# Design review: a minibinder for a bacterial EthD domain-containing protein

Target sequence: MIKVLLFVKRKDGLSREEFRARYESGHVPLAIAELEHLRRYARNFVRPVKGLPEPGFDVVTEFWFEDWEAWKATSAYALGETGRTLAEDEAVFMDRASMRFVVVDEHVSDVDAVRASASAGSA

Starting minibinder, 87 residues: SEVFFSSLLFGFLVTILYSEDEKEEKDLEEMLKLWAKQISKEYGVDVTAEDLEEELDKVKAKKTASEVTMKDFFDVVKKVVKRKKKQ

Predicted starting complex, target first:
């Protein structure tokens, strides 16, 4: 499984509420329809906390693809009509120039299983 | 213009540009050839993978993968196209 993170700031003039609503109602269905290799898709909208500085983005979007070839194939589609369709929709509500992107090596623990093993190992 | 350059293309290009894996380096060459064709068609100039790589190497020399933004890639395209229009 390949996991990638996209850091997106809302377009100037949008509230966080407007940004979230537009992303979820408009962009999400479009992206799912256009990206046939997408296996899992999540958006993590920043919750402002009084007294903490602004993080420089409004959402961290997570994409999962089955393997490297699926990720490569998805990127190749971005050079055609799929890419144009997605880029046009991004331009409606995202600050595209400021986007940042990372590929991650995701490690997940089964907390209950680890706790159970630690207890069973203790005499 | 910039609307044909999606965040997914940007993400893959950043990934392989900063990769140290030789297999991914071949993927970079393939993708830059495709991207150069698209840019050439869009702007009516003859952009090559080598033209793009030259400008991307300058970005890589100044920024880590986590510092690169989509604007950096927009600027690469602008510089290459402007240079090619003077030829």
């Amino acid at each position: 499984m390949i996991k990638v993170l996209l850091f997106v700031k809302r377009k100037d003039g949008l509230s966080r509420e407007e940004f979230r609503a537009r992303y979820e109602s408009g962009h999400v269905p479009l992206a799912i329809a256009e990206l046939e290799h997408l296996r899992r898709y999540a958006r993590n909208f920043v919750r402002p906390v009084k007294g903490l500085p602004e993080p420089g983005f409004d959402v961290v979007t997570e994409f999962w693809f089955e393997d490297w070839e699926a990720w490569k194939a998805t990127s190749a589609y971005a050079l055609g009509e799929t890419g144009r369709t997605l880029a046009e929709d991004e331009a409606v509500f995202m600050d595209r120039a400021s986007m940042r992107f990372v590929v991650v090596d995701e490690h997940v623990s089964d907390v209950d299983a680890v706790r159970a093993s630690a207890s069973a190992g203790s005499a | 213009s910039e609307v044909f350059f999606s965040s997914l293309l940007f993400g893959f290009l950043v990934t392989i540009l900063y990769s140290e894996d030789e297999k991914e380096e071949k993927d970079l060459e393939e993708m830059l050839k495709l991207w150069a064709k698209q840019i050439s068609k869009e702007y009516g100039v003859d952009v090559t993978a080598e033209d793009l790589e030259e400008e991307l190497d300058k970005v890589k020399a100044k920024k880590t993968a986590s510092e690169v933004t989509m604007k950096d890639f927009f600027d690469v395209v602008k510089k290459v196209v402007k240079r090619k229009k003077k030829q």

The site on this EthD domain-containing protein combined a helical face (Trp68, Trp71, Lys72, Ser75), a loop bearing Leu79, and hydrophobic strand residues (Val4, Leu6, Phe63, Phe101). Target Glu90, Arg96 and the backbone around Met99 offered polar partners. The binder met the site with its N-terminal loop and helices 1, 2 and 4.

All structures and shifts in binding described here were computed, not measured. Each trial was compared with the parent, meaning the best design up to that point.

1. L8E and I16T in helix 1, with L34E in helix 2, left predicted binding about the same, and the parent stayed. Binder Leu8 had packed against target Leu35, Phe63 and Trp71. Glutamate gave up the aromatic contacts and sat near the like-charged target Glu90, but reached Thr74 and made a backbone hydrogen bond to Ser75, which may have compensated. Binder Thr16 still met target Trp68, while binder Glu34 only grazed target Leu79.

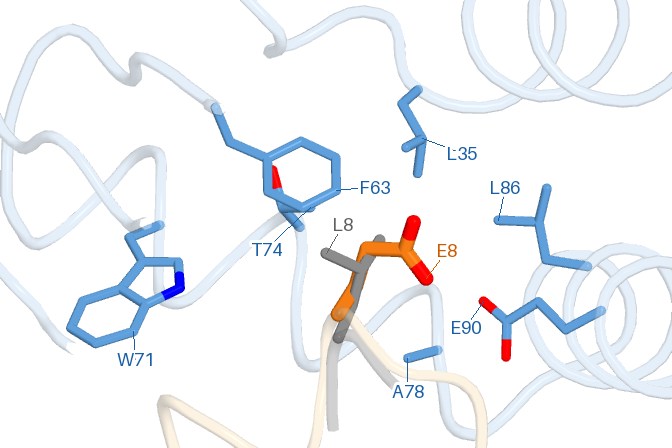
L8E is shown with the old side chain gray, the new one orange, and target residues including Leu35, Phe63 and Glu90 blue. These views use one predicted model apiece and draw its polar contacts as dashes; the text goes by what most predictions agree on, which may be fewer bonds.

2. With G11K in helix 1 and F74Y in helix 4, the design was predicted to bind worse and was dropped. Lysine reached target Val4 and Phe101, where glycine had made little contact. Tyrosine traded packing on target Arg96 for a hydrogen bond to it. Placing a charge among hydrophobic strand residues was a plausible cost, but neither change was tested alone.

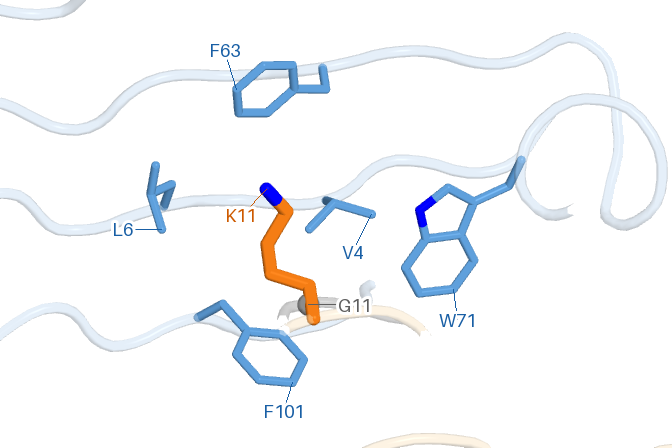
G11K is shown among target Val4, Trp71 and Phe101.

3. V3I and F4L in the N-terminal loop, together with F74Y, were expected to hurt and were not kept. Binder position 3 lost its packing on target Glu88, and position 4 remained marginal. Binder Tyr74 again hydrogen-bonded to target Arg96, and as in trial 2, binder Glu2 lost its backbone hydrogen bond to that arginine. The repetition cast suspicion on the tyrosine without isolating it.

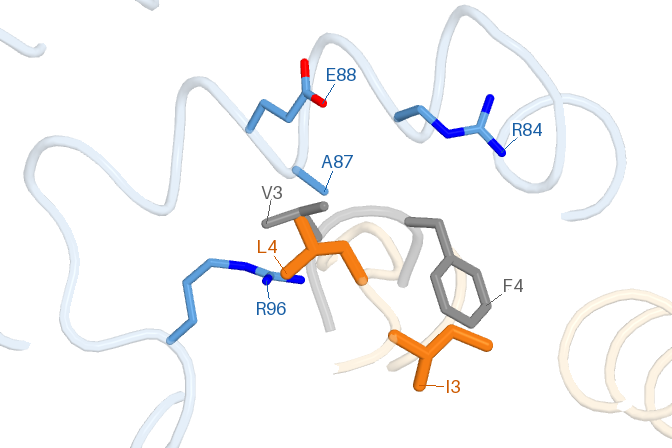
F4L and V3I appear beside target Arg84, Ala87, Glu88 and Arg96.

4. After S7V in helix 1, M31F in helix 2 and T69W in the loop before helix 4, the modelled interface deteriorated sharply, and the parent stood. Binder Ser7 had hydrogen-bonded to target Glu90 through both side chain and backbone, whereas valine only packed there. Binder Trp69 lost the threonine's hydrogen bond to the backbone of target Ala97, and position 31 shifted from target Ser75 to Leu79. Removing the hydroxyls probably left polar groups on the target unsatisfied.

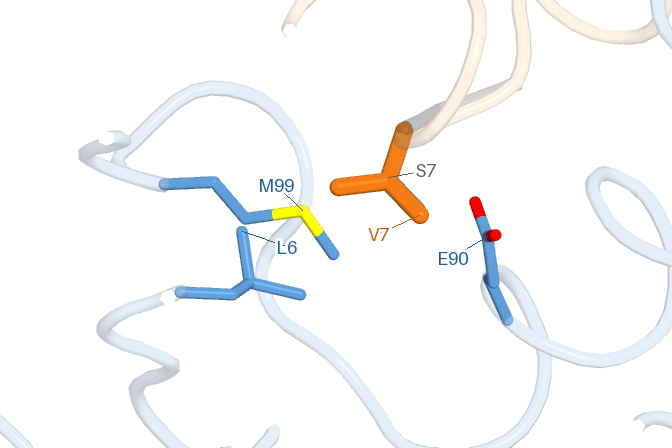
S7V is shown with target Leu6, Glu90 and Met99.

5. E2Y and V3G in the N-terminal loop made little difference to predicted binding and were not adopted. Binder Tyr2 kept the backbone hydrogen bond to target Arg96, which needed no particular side chain. Glycine gave up the valine's packing on target Glu88, while binder Glu42 gained a salt bridge to target Arg84. Neither original side chain appeared essential.

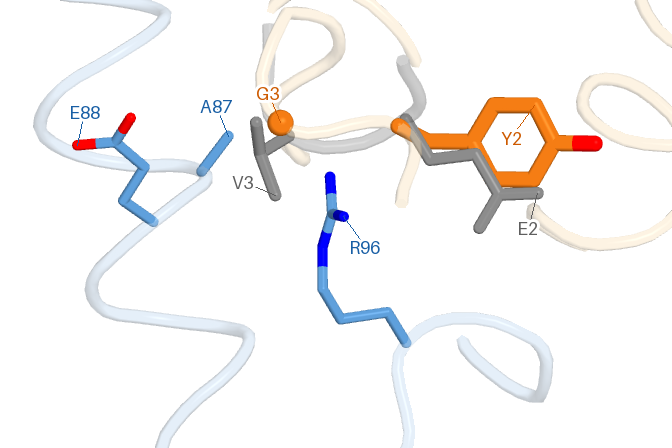
V3G and E2Y appear with target Ala87, Glu88 and Arg96.

6. With V3P in the loop and F10Y and G11H in helix 1, the modelled interface improved, and this design became the parent. Binder Tyr10 kept the phenylalanine's packing along target Met99, Arg100 and Phe101, reached Leu6, and added a hydrogen bond to the Met99 backbone. Binder His11 filled space that glycine had left open, lying against target Val4, Trp71 and Phe101 and hydrogen-bonding to Trp71. Proline lost the valine's contact with target Glu88 and only brushed Arg96. Rings able both to pack and to hydrogen-bond seemed to suit this region, though the credit could not be divided.

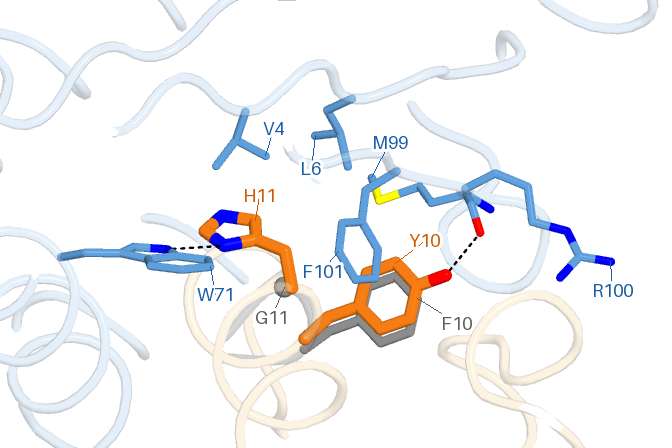
F10Y and G11H are shown with target Val4, Trp71, Met99 and Phe101.

7. E24H and Q38E, both in helix 2, were expected to help and were carried forward. Binder position 24 rested on target Trp68 before and after, as position 38 did on target Leu79. A histidine ring may have suited the tryptophan better than a carboxylate, but the unchanged contacts did not explain the gain.

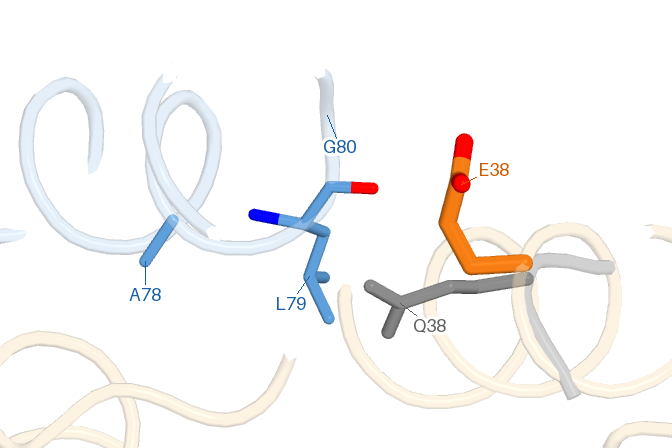
Q38E appears next to target Ala78, Leu79 and Gly80.

8. F12W, alone in helix 1, was predicted to make binding far worse and was rejected. Tryptophan touched the same target residues as phenylalanine: Trp68, Trp71, Lys72 and Ser75. Elsewhere, binder Tyr10 lost contact with target Leu6 and Arg100, and binder Thr69 also left that arginine. The larger ring may have nudged the binder away from the strands, although the contacts only partly accounted for so large an effect.

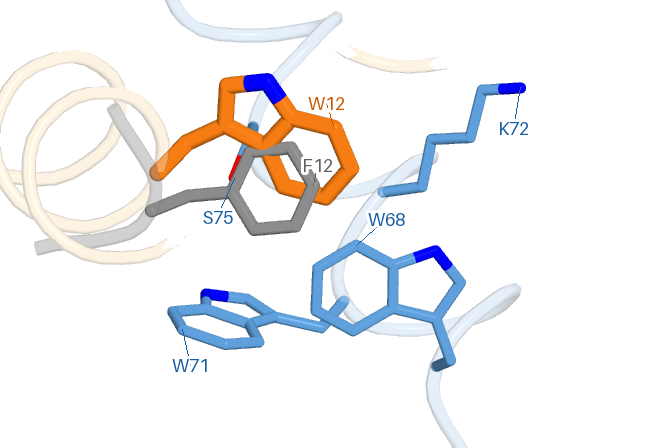
F12W is shown against target Trp68, Trp71, Lys72 and Ser75.

9. The design carrying L9F in helix 1 was predicted to bind better and became the parent. Leucine had packed only on target Leu79, while phenylalanine covered Ala78 as well. Binder Phe5 also settled on target Leu79, and binder Glu38 on target Gly80. Broader coverage of this loop apparently outweighed the loss of binder Leu8's backbone hydrogen bond to target Ser75 and of the same Tyr10 contacts lost in trial 8.

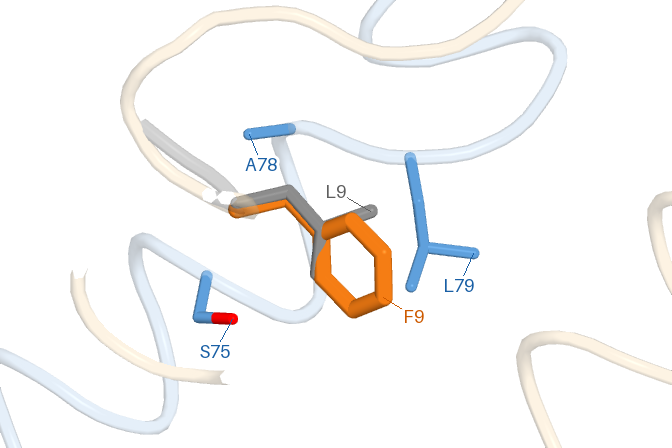
L9F appears with target Ser75, Ala78 and Leu79.

10. Y10Q in helix 1 and E67K in the loop before helix 4 were expected to hurt badly, so the parent was retained. Glutamine still touched target Phe101 but lost both the packing on Met99 and the hydrogen bond to its backbone. Next door, binder His11 lost its hydrogen bond to target Trp71. Position 67 had scarcely reached the target even as glutamate, making the missing ring the likelier cause.

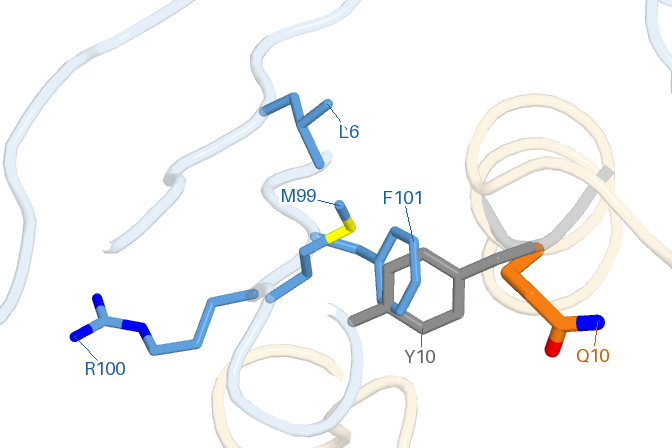
Y10Q is shown with target Leu6, Met99, Arg100 and Phe101.

11. P3V and H11G restored two starting residues, and the modelled interface deteriorated, so neither was kept. Binder Pro3, which in this parent lay against target Ala87 and Glu88, gave way to a valine with no stable contact. Glycine lost the histidine's packing on target Val4, Trp71 and Phe101 and its hydrogen bond to Trp71. Since binder Tyr10 remained, proline, histidine or both evidently contributed something of their own.

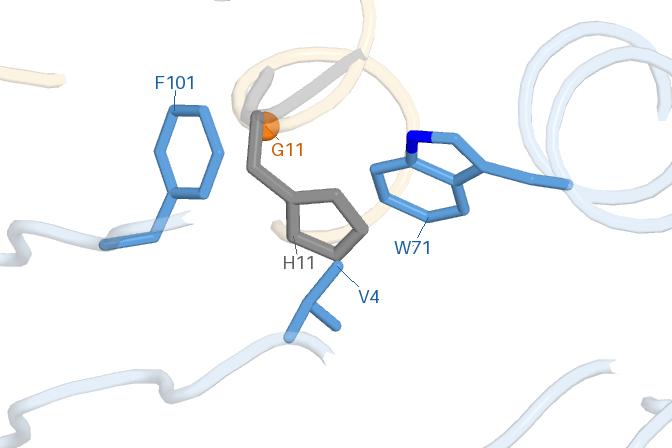
H11G appears among target Val4, Trp71 and Phe101.

12. H24Y in helix 2 and M70E in helix 4 gave a design predicted to bind much worse, which was discarded. Tyrosine stayed on target Trp68, as histidine had. Glutamate replaced the methionine's packing on target Arg96 with a salt bridge, while the binder's N-terminal loop lost contacts with target Leu79, Leu86 and Ala87. The new charge pair may not have repaid the cost of stripping water from a carboxylate, though the tyrosine could also have been responsible.

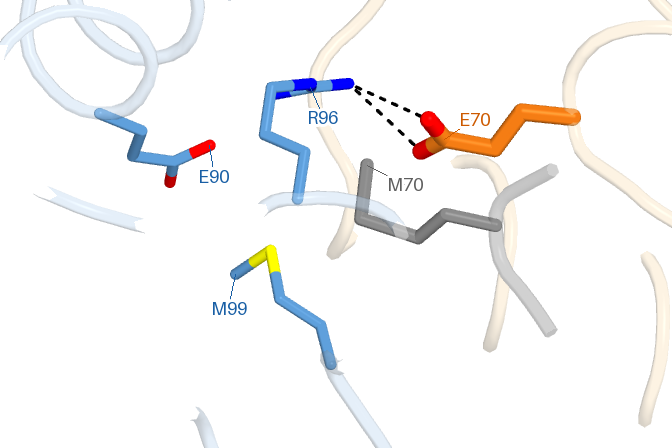
M70E is shown near target Glu90, Arg96 and Met99.

13. With Y10F and F12Q in helix 1, the modelled interface deteriorated severely, and the parent was unchanged. Binder Phe10 packed along target Met99, Arg100 and Phe101 but had no hydroxyl for the Met99 backbone. Binder Gln12 gained a hydrogen bond to the backbone of target Trp71 yet lost Trp68 and Lys72. That polar contact seemed a poor substitute for a ring spanning the helical face.

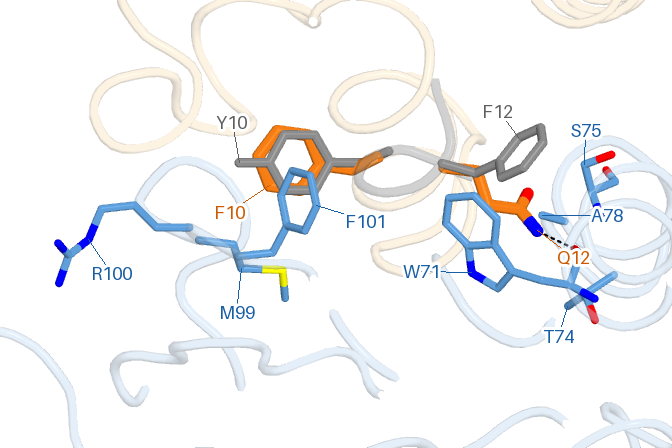
F12Q and Y10F appear with target residues including Trp71, Ser75, Met99 and Phe101.

14. S6N, just before helix 1, and F12M were expected to hurt greatly and were left behind. Asparagine lost the serine's backbone-to-backbone hydrogen bond with target Ala78 and its contact with Ala87, and binder Phe5 and Phe9 lost packing on target Leu79 and Ala78, respectively. Methionine reached all of binder Phe12's partners, but a flexible chain may have fitted them less closely than a flat ring. Either change could have dominated.

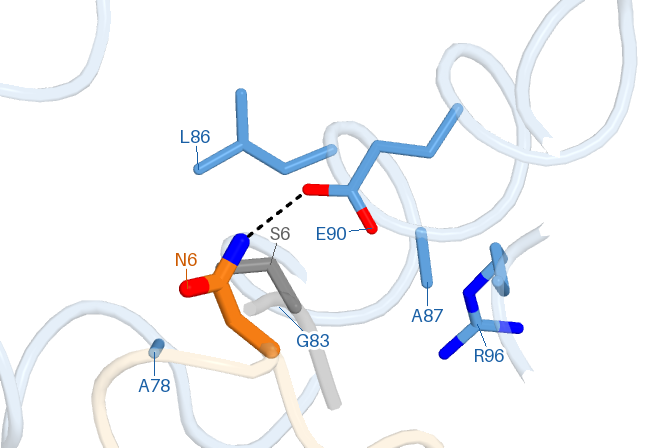
S6N is shown with target residues including Ala78, Leu86 and Ala87.

15. Combining T15Y in helix 1 with H24M and E38I in helix 2 made predicted binding far worse, and the parent remained. Tyrosine kept the threonine's contacts with target Trp68 and Trp71 and added Val103. Methionine stayed on target Trp68, and isoleucine on target Leu79 and Gly80. Binder Phe9 slipped off target Ala78, but otherwise the contacts offered little explanation.

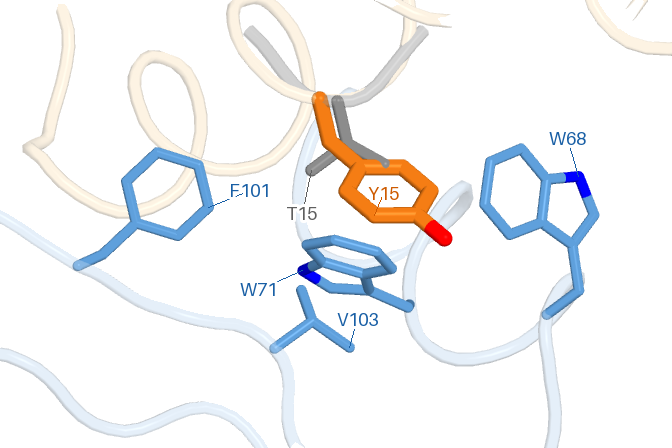
T15Y appears beside target Trp68, Trp71, Phe101 and Val103.

16. S7D and L8F in helix 1, with F74L in helix 4, were expected to hurt and were not carried forward. Aspartate kept the backbone hydrogen bond to target Glu90 but replaced the serine's side-chain bond with a like charge. Binder Phe8 added target Ala31 and Leu86 to the leucine's contacts, while binder Leu74 largely withdrew from target Arg96. Binder Ser6 exchanged its backbone bond with target Ala78 for a hydrogen bond to Glu90. Repulsion and lost contacts may have outweighed the extra packing.

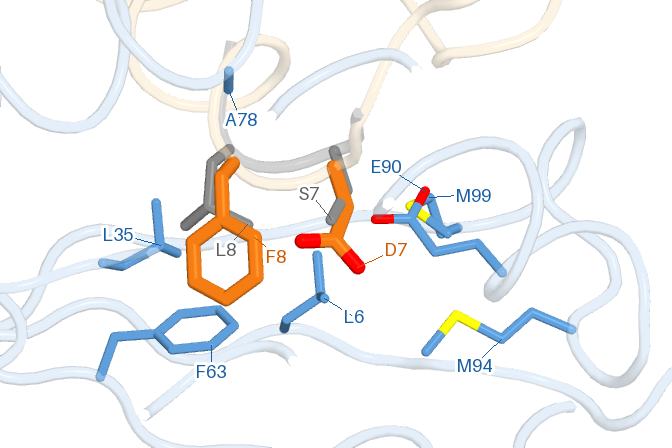
L8F and S7D are shown with target residues including Leu6, Leu35, Phe63 and Glu90.

17. With Y10F and I16T in helix 1, the design was predicted to bind worse and was set aside. Phenylalanine lay against target Arg100 and Phe101 but lost the packing and hydrogen bond at Met99. Threonine met target Trp68, as isoleucine had. Because I16T had also been part of the neutral first trial, the missing tyrosine hydroxyl was the more probable cause.

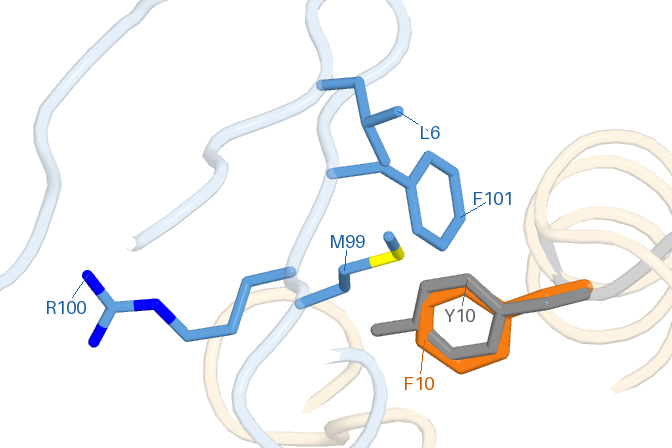
Y10F appears with target Leu6, Met99, Arg100 and Phe101.

18. On its own, F12V made the modelled interface deteriorate steeply, and the parent was kept. The short, branched valine touched target Trp71 and Ser75 but no longer reached Trp68 or Lys72. Binder Phe5, Ser6 and Phe9 also lost contacts at target Ala78 and Leu79, suggesting that the ring at position 12 had helped seat that whole segment.

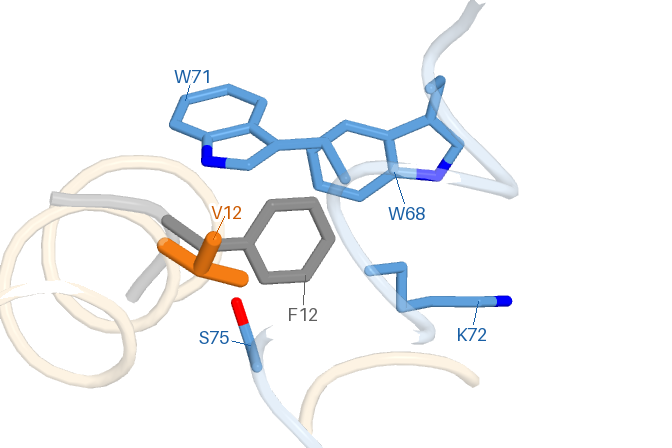
F12V is shown against target Trp68, Trp71, Lys72 and Ser75.

The best design overall came from trial 9 and carried V3P, L9F, F10Y, G11H, E24H and Q38E. It was predicted to bind far better than the starting design, and its interface was modelled with confidence.

Final sequence: SEPFFSSLFYHFLVTILYSEDEKHEKDLEEMLKLWAKEISKEYGVDVTAEDLEEELDKVKAKKTASEVTMKDFFDVVKKVVKRKKKQ

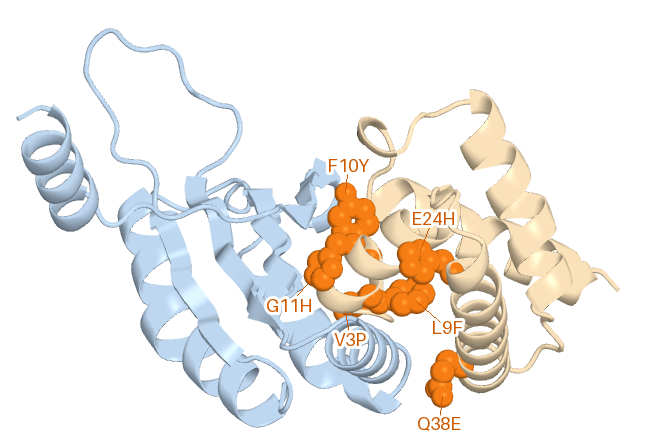
The whole final complex is shown with the target pale blue, the binder pale orange, and side chains that differ from the start as orange spheres.

The predictions favored a binder whose helix 1 presented a run of rings, each matched to its own patch. Phenylalanine at position 12 spanned target Trp68, Trp71, Lys72 and Ser75, and phenylalanine at 9 covered target Ala78 and Leu79. Both preferences rested on single changes. Tyrosine at 10 and histidine at 11, supported only by combined changes, paired packing with hydrogen bonds to the target's Met99 backbone and Trp71. Around this core, the favored design kept serines at 6 and 7 for target Ala78 and Glu90, and uncharged packing from binder Met70 and Phe74 on target Arg96. In helix 2, His24 and Glu38 were favored as a pair, while Asp27 and Glu30, never varied, formed salt bridges with target Lys72.

The predictions most clearly disfavored replacing binder Phe12, whether with a larger ring or a smaller side chain. Designs with a new charge at 7, 11 or 70, no hydroxyl at 7 or 10, or a replacement at 74 also fared worse, always alongside other changes. An added salt bridge, hydrogen bond or bulky group was no guarantee of better predicted binding, particularly when it displaced existing packing.